# Changing a nanobody against a homing endonuclease

The target is a homing endonuclease from metagenomes, possibly a single domain of it.

Target sequence: MERNLETKIVKAALKEAGINCRVGHGKGTSWGWLYVFIDRSTDHDTVLSIVQGVTGRHGNYDGRINIFKDLD

Starting nanobody, numbered sequentially rather than by an antibody scheme: QVQLQESGGGLVQAGGSLRLSCAASGRTDDILLDGWFRQAPGKEREFVAAILWITGKTYDADSVKGRFAISRDNAKNTVYLQMNSLKPEDTAVYYCAALAVYTSSGKIKVSRYWGQGTQVTVSS

In silico complex, binder last:
């Protein structure tokens, strides 16, 4: 899946599930990584499961998914 | 669980059209989005199109934008892929997929389901 399209679909899926988020891809040596920023009140494992289901990424180092809890 | 069954594949000349169908059965109420993927021989599976269940918003891969359209019929629990202006490079097995999000015993669970695939062959 292309990077721009992946970002859009992941953001849309999370928003449709009621999750406030920001989604992007890494730069430089982290170019292949998907980054997801969520509210502190949002469950990390729920977000990870949705992202894995949408993208087919496995999470951790194999799937290259990073989830950060920002401000809520 | 969710079962998905594709239909509508076949042989078509370049420039022609086909409409693929994906009928869903089982616990279809929890589907968050549906999608179409394709895999040509010797290549990795490729995203084609997706539709969100609640909003109906669609997303298309650049390779098919303007030629393919995903849609759904909620009454029939069926998702369609209208394929127009077909090219030989569209030859592949087409798979439908569904992503379901539901609560079980107070926990959120996410499952992805796949159909068995339908062959599309575009001759020049």
């Amino acid at each position: 899946m292309e990077r721009n399209l992946e970002t859009k679909i992941v953001k849309a899926a999370l928003k449709e599930a009621g999750i406030n988020c920001r989604v992007g891809h890494g730069k430089g040596t982290s170019w292949g990584w998907l980054y997801v920023f969520i509210d502190r009140s949002t469950d990390h494992d729920t977000v990870l499961s949705i992202v894995q289901g949408v993208t087919g990424r496995h999470g951790n180092y194999d799937g290259r998914i990073n989830i950060f809890k920002d401000l809520d | 669980q969710v079962q998905l069954q594709e239909s509508g594949g076949g042989l078509v000349q370049a420039g022609g059209s086909l409409r693929l169908s994906c009928a869903a059965s089982g616990r279809t109420d929890d589907i968050l989005l549906d999608g179409w993927f394709r895999q040509a021989p010797g290549k990795e599976r490729e995203f084609v199109a997706a539709i969100l269940w609640i909003t109906g918003k669609t997303y298309d891969a650049d390779s098919v934008k303007g030629r393919f359209a995903i849609s759904r019929d909620n009454a029939k629990n069926t998702v369609y892929l209208q394929m127009n202006s077909l090219k030989p490079e569209d030859t592949a097995v087409y798979y439908c997929a569904a992503l379901a999000v539901y609560t079980s015993s107070g926990k959120i669970k996410v499952s992805r389901y796949w159909g068995q695939g339908t062959q599309v062959t575009v001759s020049s």

All structures and outcomes here are computed, and none is measured in an experiment.

## Step 1: T55->Y + L99->Y

The binder's T55, in CDR2, hydrogen-bonds through its backbone to target E16, while L99 in CDR3 rests on target G53. With tyrosine at both positions, the variant underperforms the starting design in silico and is dropped. It cannot be placed reliably on the target, so crowding by the larger rings is only a guess.

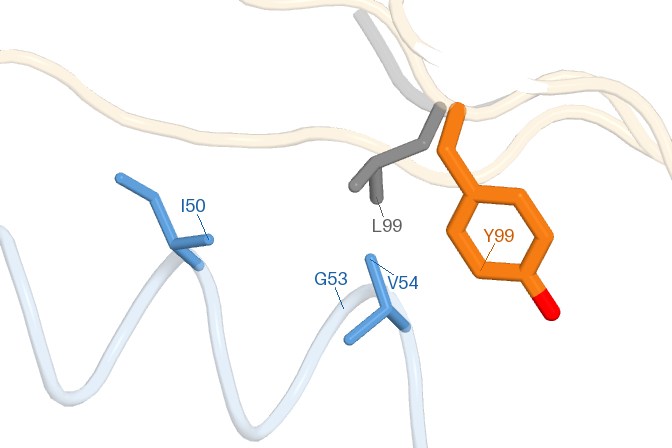
L99->Y near target I50, G53 and V54, with the old side chain gray, the new one orange and target residues blue. Only one of the repeated predictions is pictured each time, with dashes for its possible hydrogen bonds; the text follows the consensus of the predictions, so the two can differ.

## Step 2: L32->Q

In CDR1, L32 lies against target A13 and E16. Glutamine is predicted to diminish binding, so leucine stays. No dependable bound structure emerges, but this lone change suggests that a polar amide suits that helix surface less well than a hydrocarbon side chain.

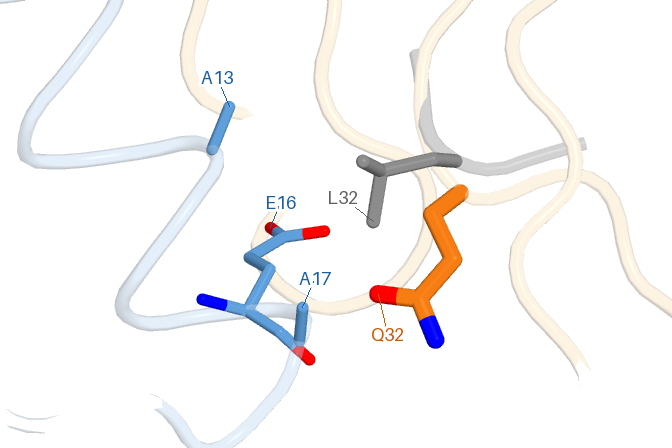
L32->Q beside target A13, E16 and A17.

## Step 3: L52->E + R112->N

L52 in CDR2 covers target A12 and E16, and R112 in CDR3 hydrogen-bonds to the backbone of target G53. The pair is inferior by the score, and the starting design stands. The variant's position on the target is uncertain. Glutamate might repel target E16, and asparagine may lack arginine's reach.

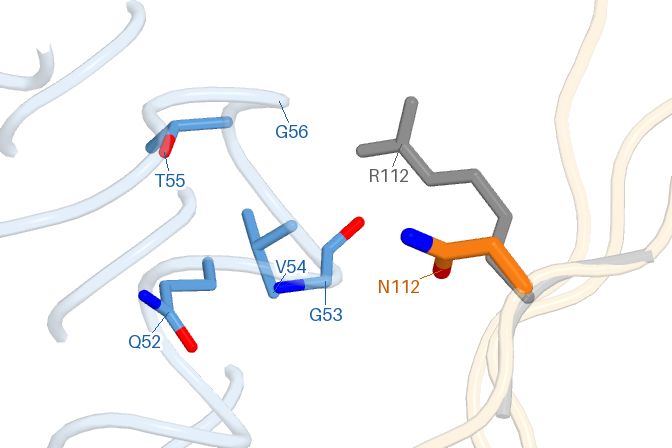
R112->N overlaid on the earlier design's pose, with target residues Q52 through G56.

## Step 4: L33->Y + R112->K

L33 in CDR1 only grazes target A13 and V54, while binder R112 bonds to the backbone of target G53. These changes are predicted to boost binding greatly, and both enter the best design so far.

Y33 packs against target I9 and V54 and hydrogen-bonds to the V54 backbone. K112 lies along target S49 and bonds to target Q52. Elsewhere, framework F37 gains target T55 and G56, binder L52 gains target A13, and binder Y59 loses target A12. Tyrosine plausibly bridges two target helices that leucine hardly reaches, though its share cannot be separated from lysine's.

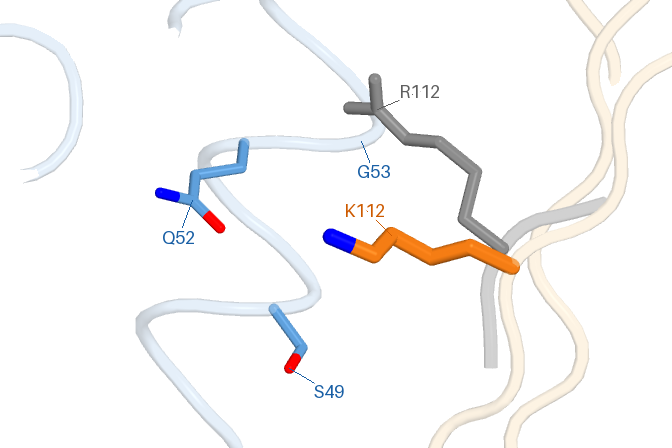
R112->K with target S49, Q52 and G53, the old binder overlaid on the new pose.

## Step 5: I54->L + Y59->H

Both positions are in CDR2. I54 touches target E16 and bonds to it through the main chain, and Y59 spreads over target L5, K8 and I9. The variant is far inferior by the score to the best design so far and is discarded. Its contacts are unresolved, but the smaller, more polar histidine may cover that largely hydrophobic patch poorly.

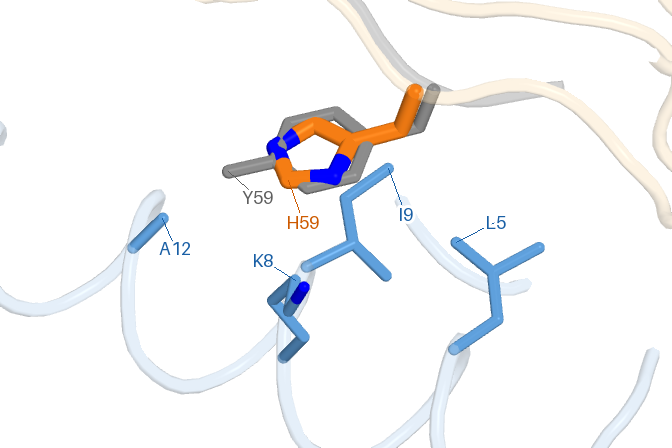
Y59->H facing target L5, K8, I9 and A12.

## Step 6: Y33->L + Y59->L

Leucine replaces two binder tyrosines: Y33, which contacts target I9 and V54, and Y59, which covers target L5, K8 and I9. This is predicted to destabilize the complex severely, so both tyrosines remain. There is no trustworthy arrangement to inspect. Leucine offers neither a broad ring nor a hydroxyl for the target V54 backbone, and either loss could matter.

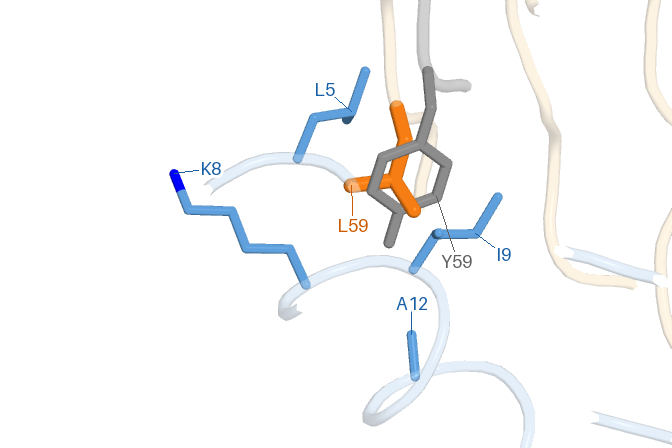
Y59->L next to target L5, K8, I9 and A12.

## Step 7: L32->I + Y59->R

Binder L32 now sits against target E16 and A17, with binder Y59 still on target L5, K8 and I9. In silico, the combination underperforms by a wide margin and is set aside. No clear binding mode is found. Arginine could bring positive charge too near target K8, and isoleucine's branching might also disturb CDR1.

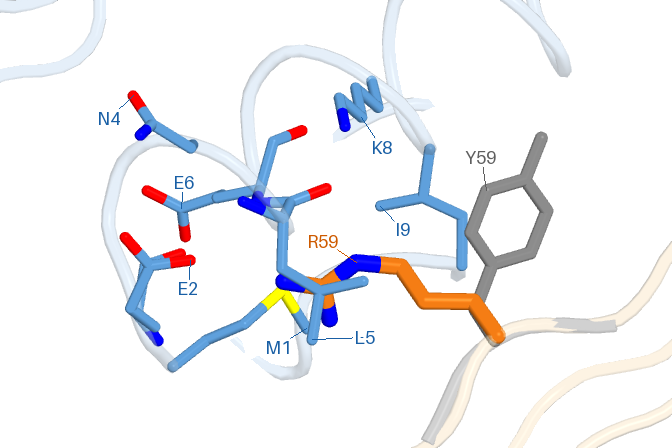
Y59->R superimposed on the earlier design's pose, among target residues including L5, K8 and I9.

## Step 8: T55->S

In the best design so far, the binder's T55 touches target E16 and hydrogen-bonds to it. Serine is predicted to stabilize the complex and is carried forward.

S55 bonds to target E16 through both its hydroxyl and its backbone. Removing threonine's methyl group probably lets the loop settle around the carboxylate while keeping the useful hydroxyl.

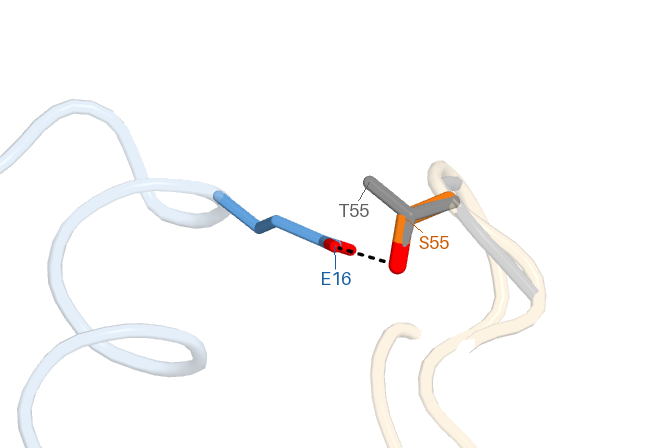
T55->S at target E16.

## Step 9: L32->F + Y59->I + V110->I

Each binding loop receives a change. L32 contacts target E16 and A17, Y59 contacts target L5, K8 and I9, and V110 in CDR3 contacts target S49 and I50. Together the changes are predicted to diminish binding sharply, and none is kept. The modelled complex is too uncertain to explain this, although removal of binder Y59 is shared with steps 5 to 7.

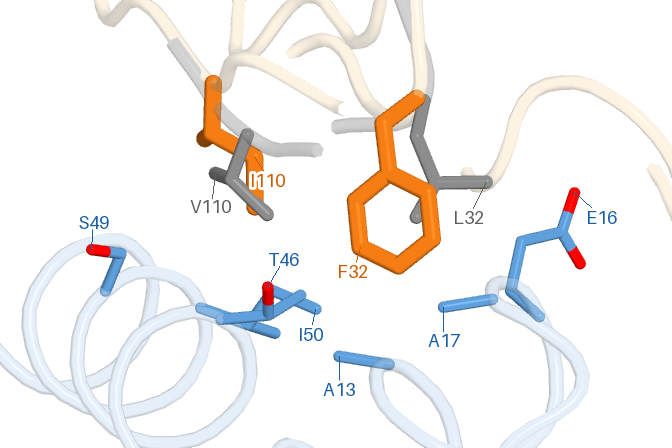
L32->F + V110->I with target A13, E16, A17, T46, S49 and I50.

## Step 10: D29->S + W53->S + I54->K

D29 in CDR1 has no lasting contact with the target. In CDR2, W53 just brushes target E16, while I54 leans on it and bonds to it through the backbone. This variant outperforms the best design so far in silico and takes its place.

K54 keeps isoleucine's contacts and adds a hydrogen bond to the backbone of target E16. The serines engage no more than their predecessors, and binder L32 regains target A13. Lysine's added bond and its positive charge near the glutamate are a likely explanation, but the serines could help indirectly.

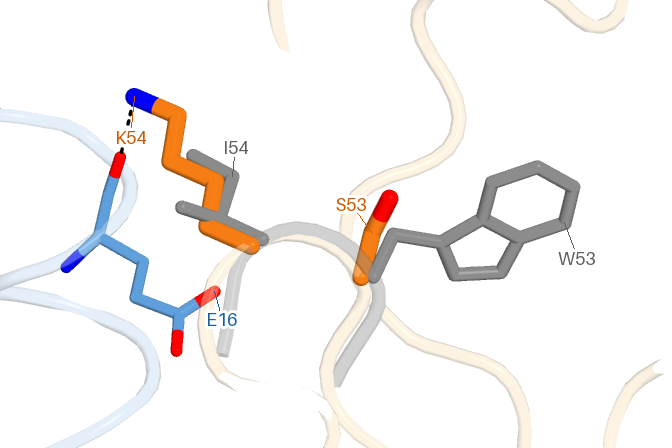
I54->K + W53->S around target E16.

## Step 11: Y59->M

Binder Y59, lying across target L5, K8 and I9, changes on its own. Methionine is predicted to destabilize the complex greatly, so tyrosine is retained.

M59 holds only target I9. Binder D62, L99 and V101 also lose their packing against target E2, G53 and A17, respectively, although binder K112 gains target G53. The broad ring seems to span the patch and steady the whole interface in a way that a thin, flexible chain cannot.

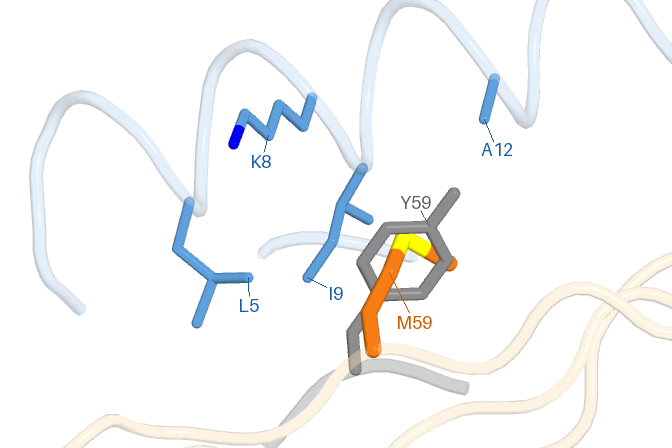
Y59->M alongside target L5, K8, I9 and A12.

## Step 12: Y59->G + L99->Y

Binder Y59 covers target L5, K8 and I9, and binder L99 now rests on target I50 and G53. By the score the variant is markedly inferior, and it is not adopted.

G59 scarcely reaches target M1, L5 and I9, while Y99 keeps only target G53. Among other shifts, framework F47 leaves target L5 and I9 for target T55. Removing the side chain at binder position 59 probably loosens the hold on this helix, and extra bulk at 99 may contribute.

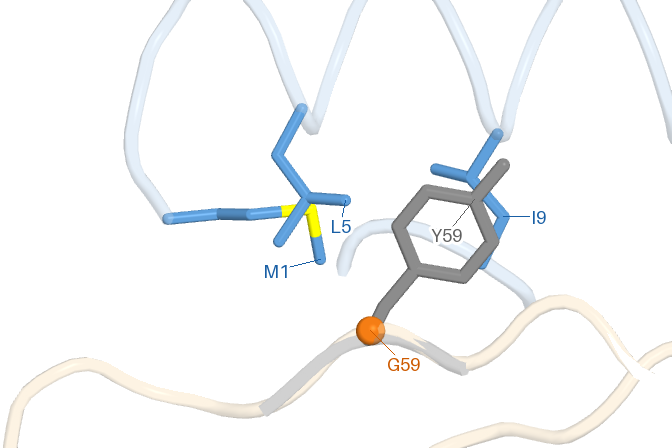
Y59->G with target M1, L5 and I9, the old binder superimposed on the new pose.

## Step 13: L99->F + I108->V

Within CDR3, L99 touches target I50 and G53, while I108 packs against target I19 and T46 and bonds to the latter through its backbone. The pair underperforms heavily in silico and is dropped. No convincing placement is obtained. Phenylalanine may be too large for its site, or valine too short to reach target I19.

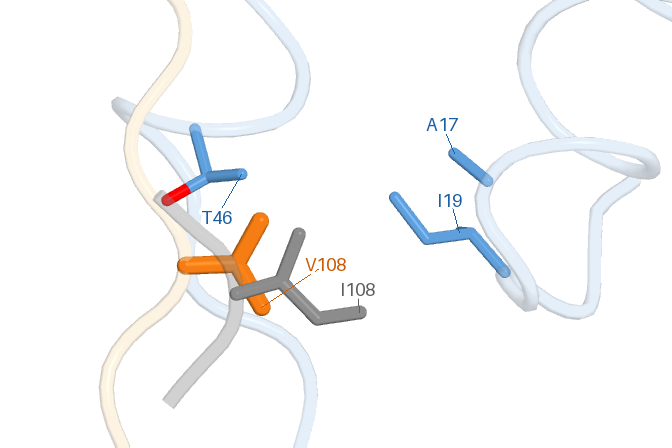
I108->V overlaid on the earlier design's pose, near target A17, I19 and T46.

## Step 14: Y33->M + V110->S

Binder Y33 sits between target I9 and V54 and bonds to the V54 backbone, and binder V110 lies on target S49 and I50. The changes are predicted to diminish binding substantially, and neither is kept.

M33 retains only target I9. S110 trades its packing for hydrogen bonds with target S49, while binder F37 loses target T55 and binder S55 loses its side-chain bond to target E16. The new polar contacts apparently cannot make up for the lost packing and the lost bond to target V54.

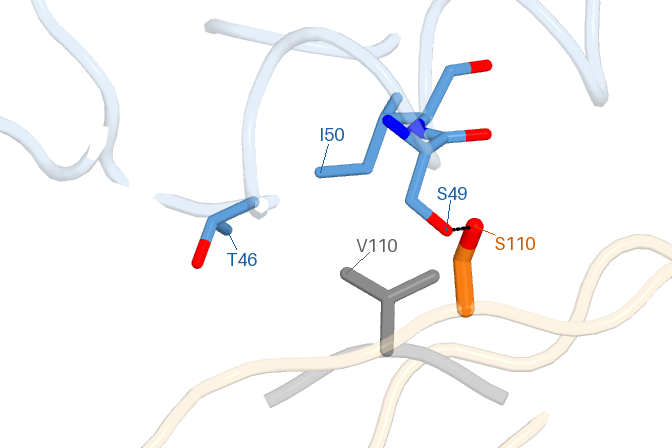
V110->S beside target T46, S49 and I50.

## Step 15: L99->V + I108->L

Binder L99 contacts target I50 and G53, and binder I108 contacts target I19 and T46. The result is superior by the score and becomes the best design so far.

V99 touches only target G53, and L108 keeps the packing on target I19 and T46 without the backbone bond. Binder K112 gains target G53 and re-forms its bond to target Q52. Since the changed residues themselves gain no contacts, the benefit may come from a better seating of CDR3 along the helix.

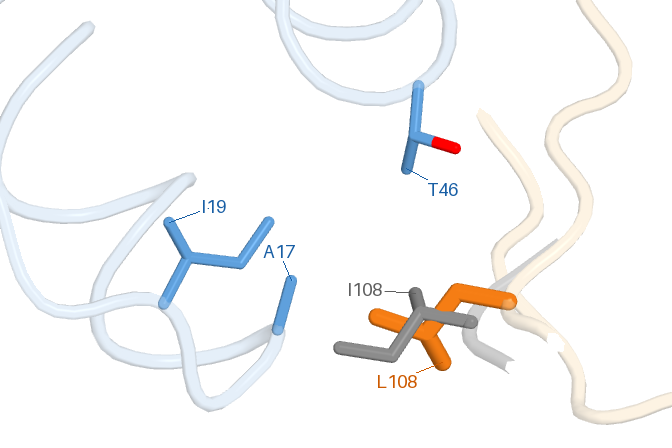
I108->L with target A17, I19 and T46.

## Step 16: L32->R + L52->Y

Binder L32 rests on target A13 and A17, and binder L52 on target A12, A13 and E16. The pair is predicted to destabilize the complex, so both leucines stay.

R32 makes only glancing contact with target E16. Y52 preserves leucine's packing and adds a hydrogen bond to the backbone of target I9. Lost hydrophobic cover at binder position 32 is the likelier cause, in line with step 2.

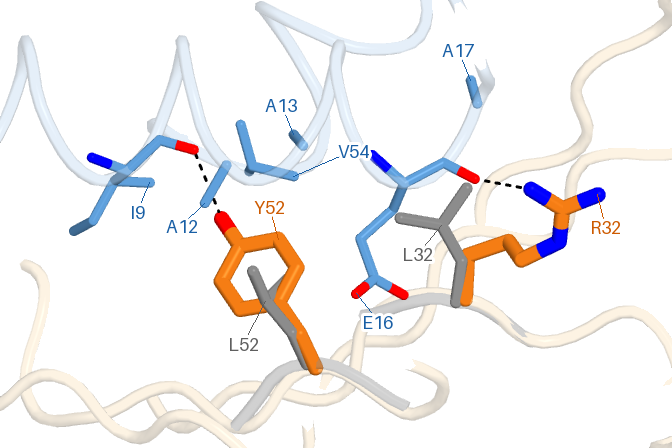
L52->Y + L32->R among target I9, A12, A13, E16, A17 and V54.

## Step 17: T103->E + V110->A

In CDR3, T103 makes no persistent contact, whereas V110 touches target T46, S49 and I50. Predicted binding is essentially unchanged, and the best design so far stands.

E103 also stays unengaged, and A110 keeps only target I50. Framework R45 gains hydrogen bonds to target H58 and the backbone of target G56, while binder Y59 loses target K8 and binder K112 loses target S49. Gains and losses may roughly cancel.

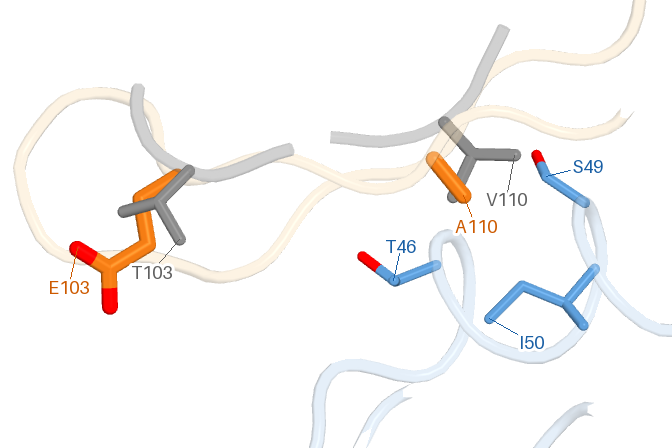
V110->A + T103->E with target T46, S49 and I50.

## The resulting design and what the target wants

The best design overall comes from step 15 and is far superior to the start by the score. It carries D29->S + L33->Y + W53->S + I54->K + T55->S + L99->V + I108->L + R112->K.

Final sequence: QVQLQESGGGLVQAGGSLRLSCAASGRTSDILYDGWFRQAPGKEREFVAAILSKSGKTYDADSVKGRFAISRDNAKNTVYLQMNSLKPEDTAVYYCAAVAVYTSSGKLKVSKYWGQGTQVTVSS

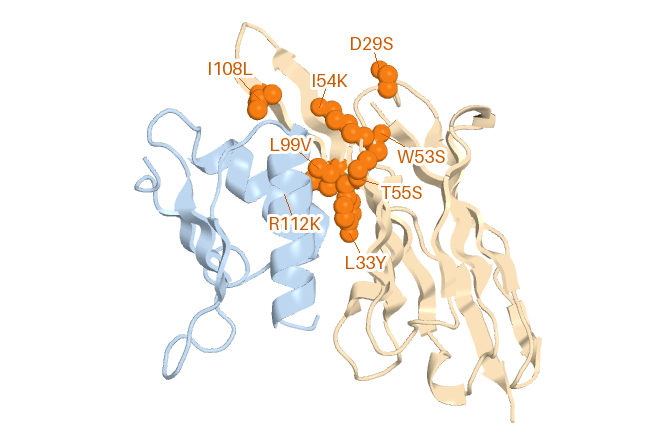
The whole final complex, with the target pale blue, the binder pale orange and side chains that differ from the start as orange spheres.

The predictions favor broad hydrophobic cover of the target's helices. Binder Y59, on target L5, K8 and I9, has the clearest support: every variant lacking it fares far worse, including methionine alone. Tyrosine also appears preferred at binder position 33, where it bonds to the target V54 backbone, though it is never tested alone. Framework F37 and F47 extend the packing, and binder L32 and L52 cover target A12, A13 and A17.

Around target E16, the predictions favor hydrogen-bond donors in CDR2: a small serine at 55 and, less certainly, lysine at 54. In CDR3 they favor aliphatic V99 and L108, with K112 reaching target Q52, while binder position 110 appears to accept valine or alanine.

The predictions argue against replacing either interface tyrosine or placing a polar residue at binder position 32. Aromatic rings at binder position 99 and glutamate at 52 also look unfavorable, although that evidence comes only from combined changes.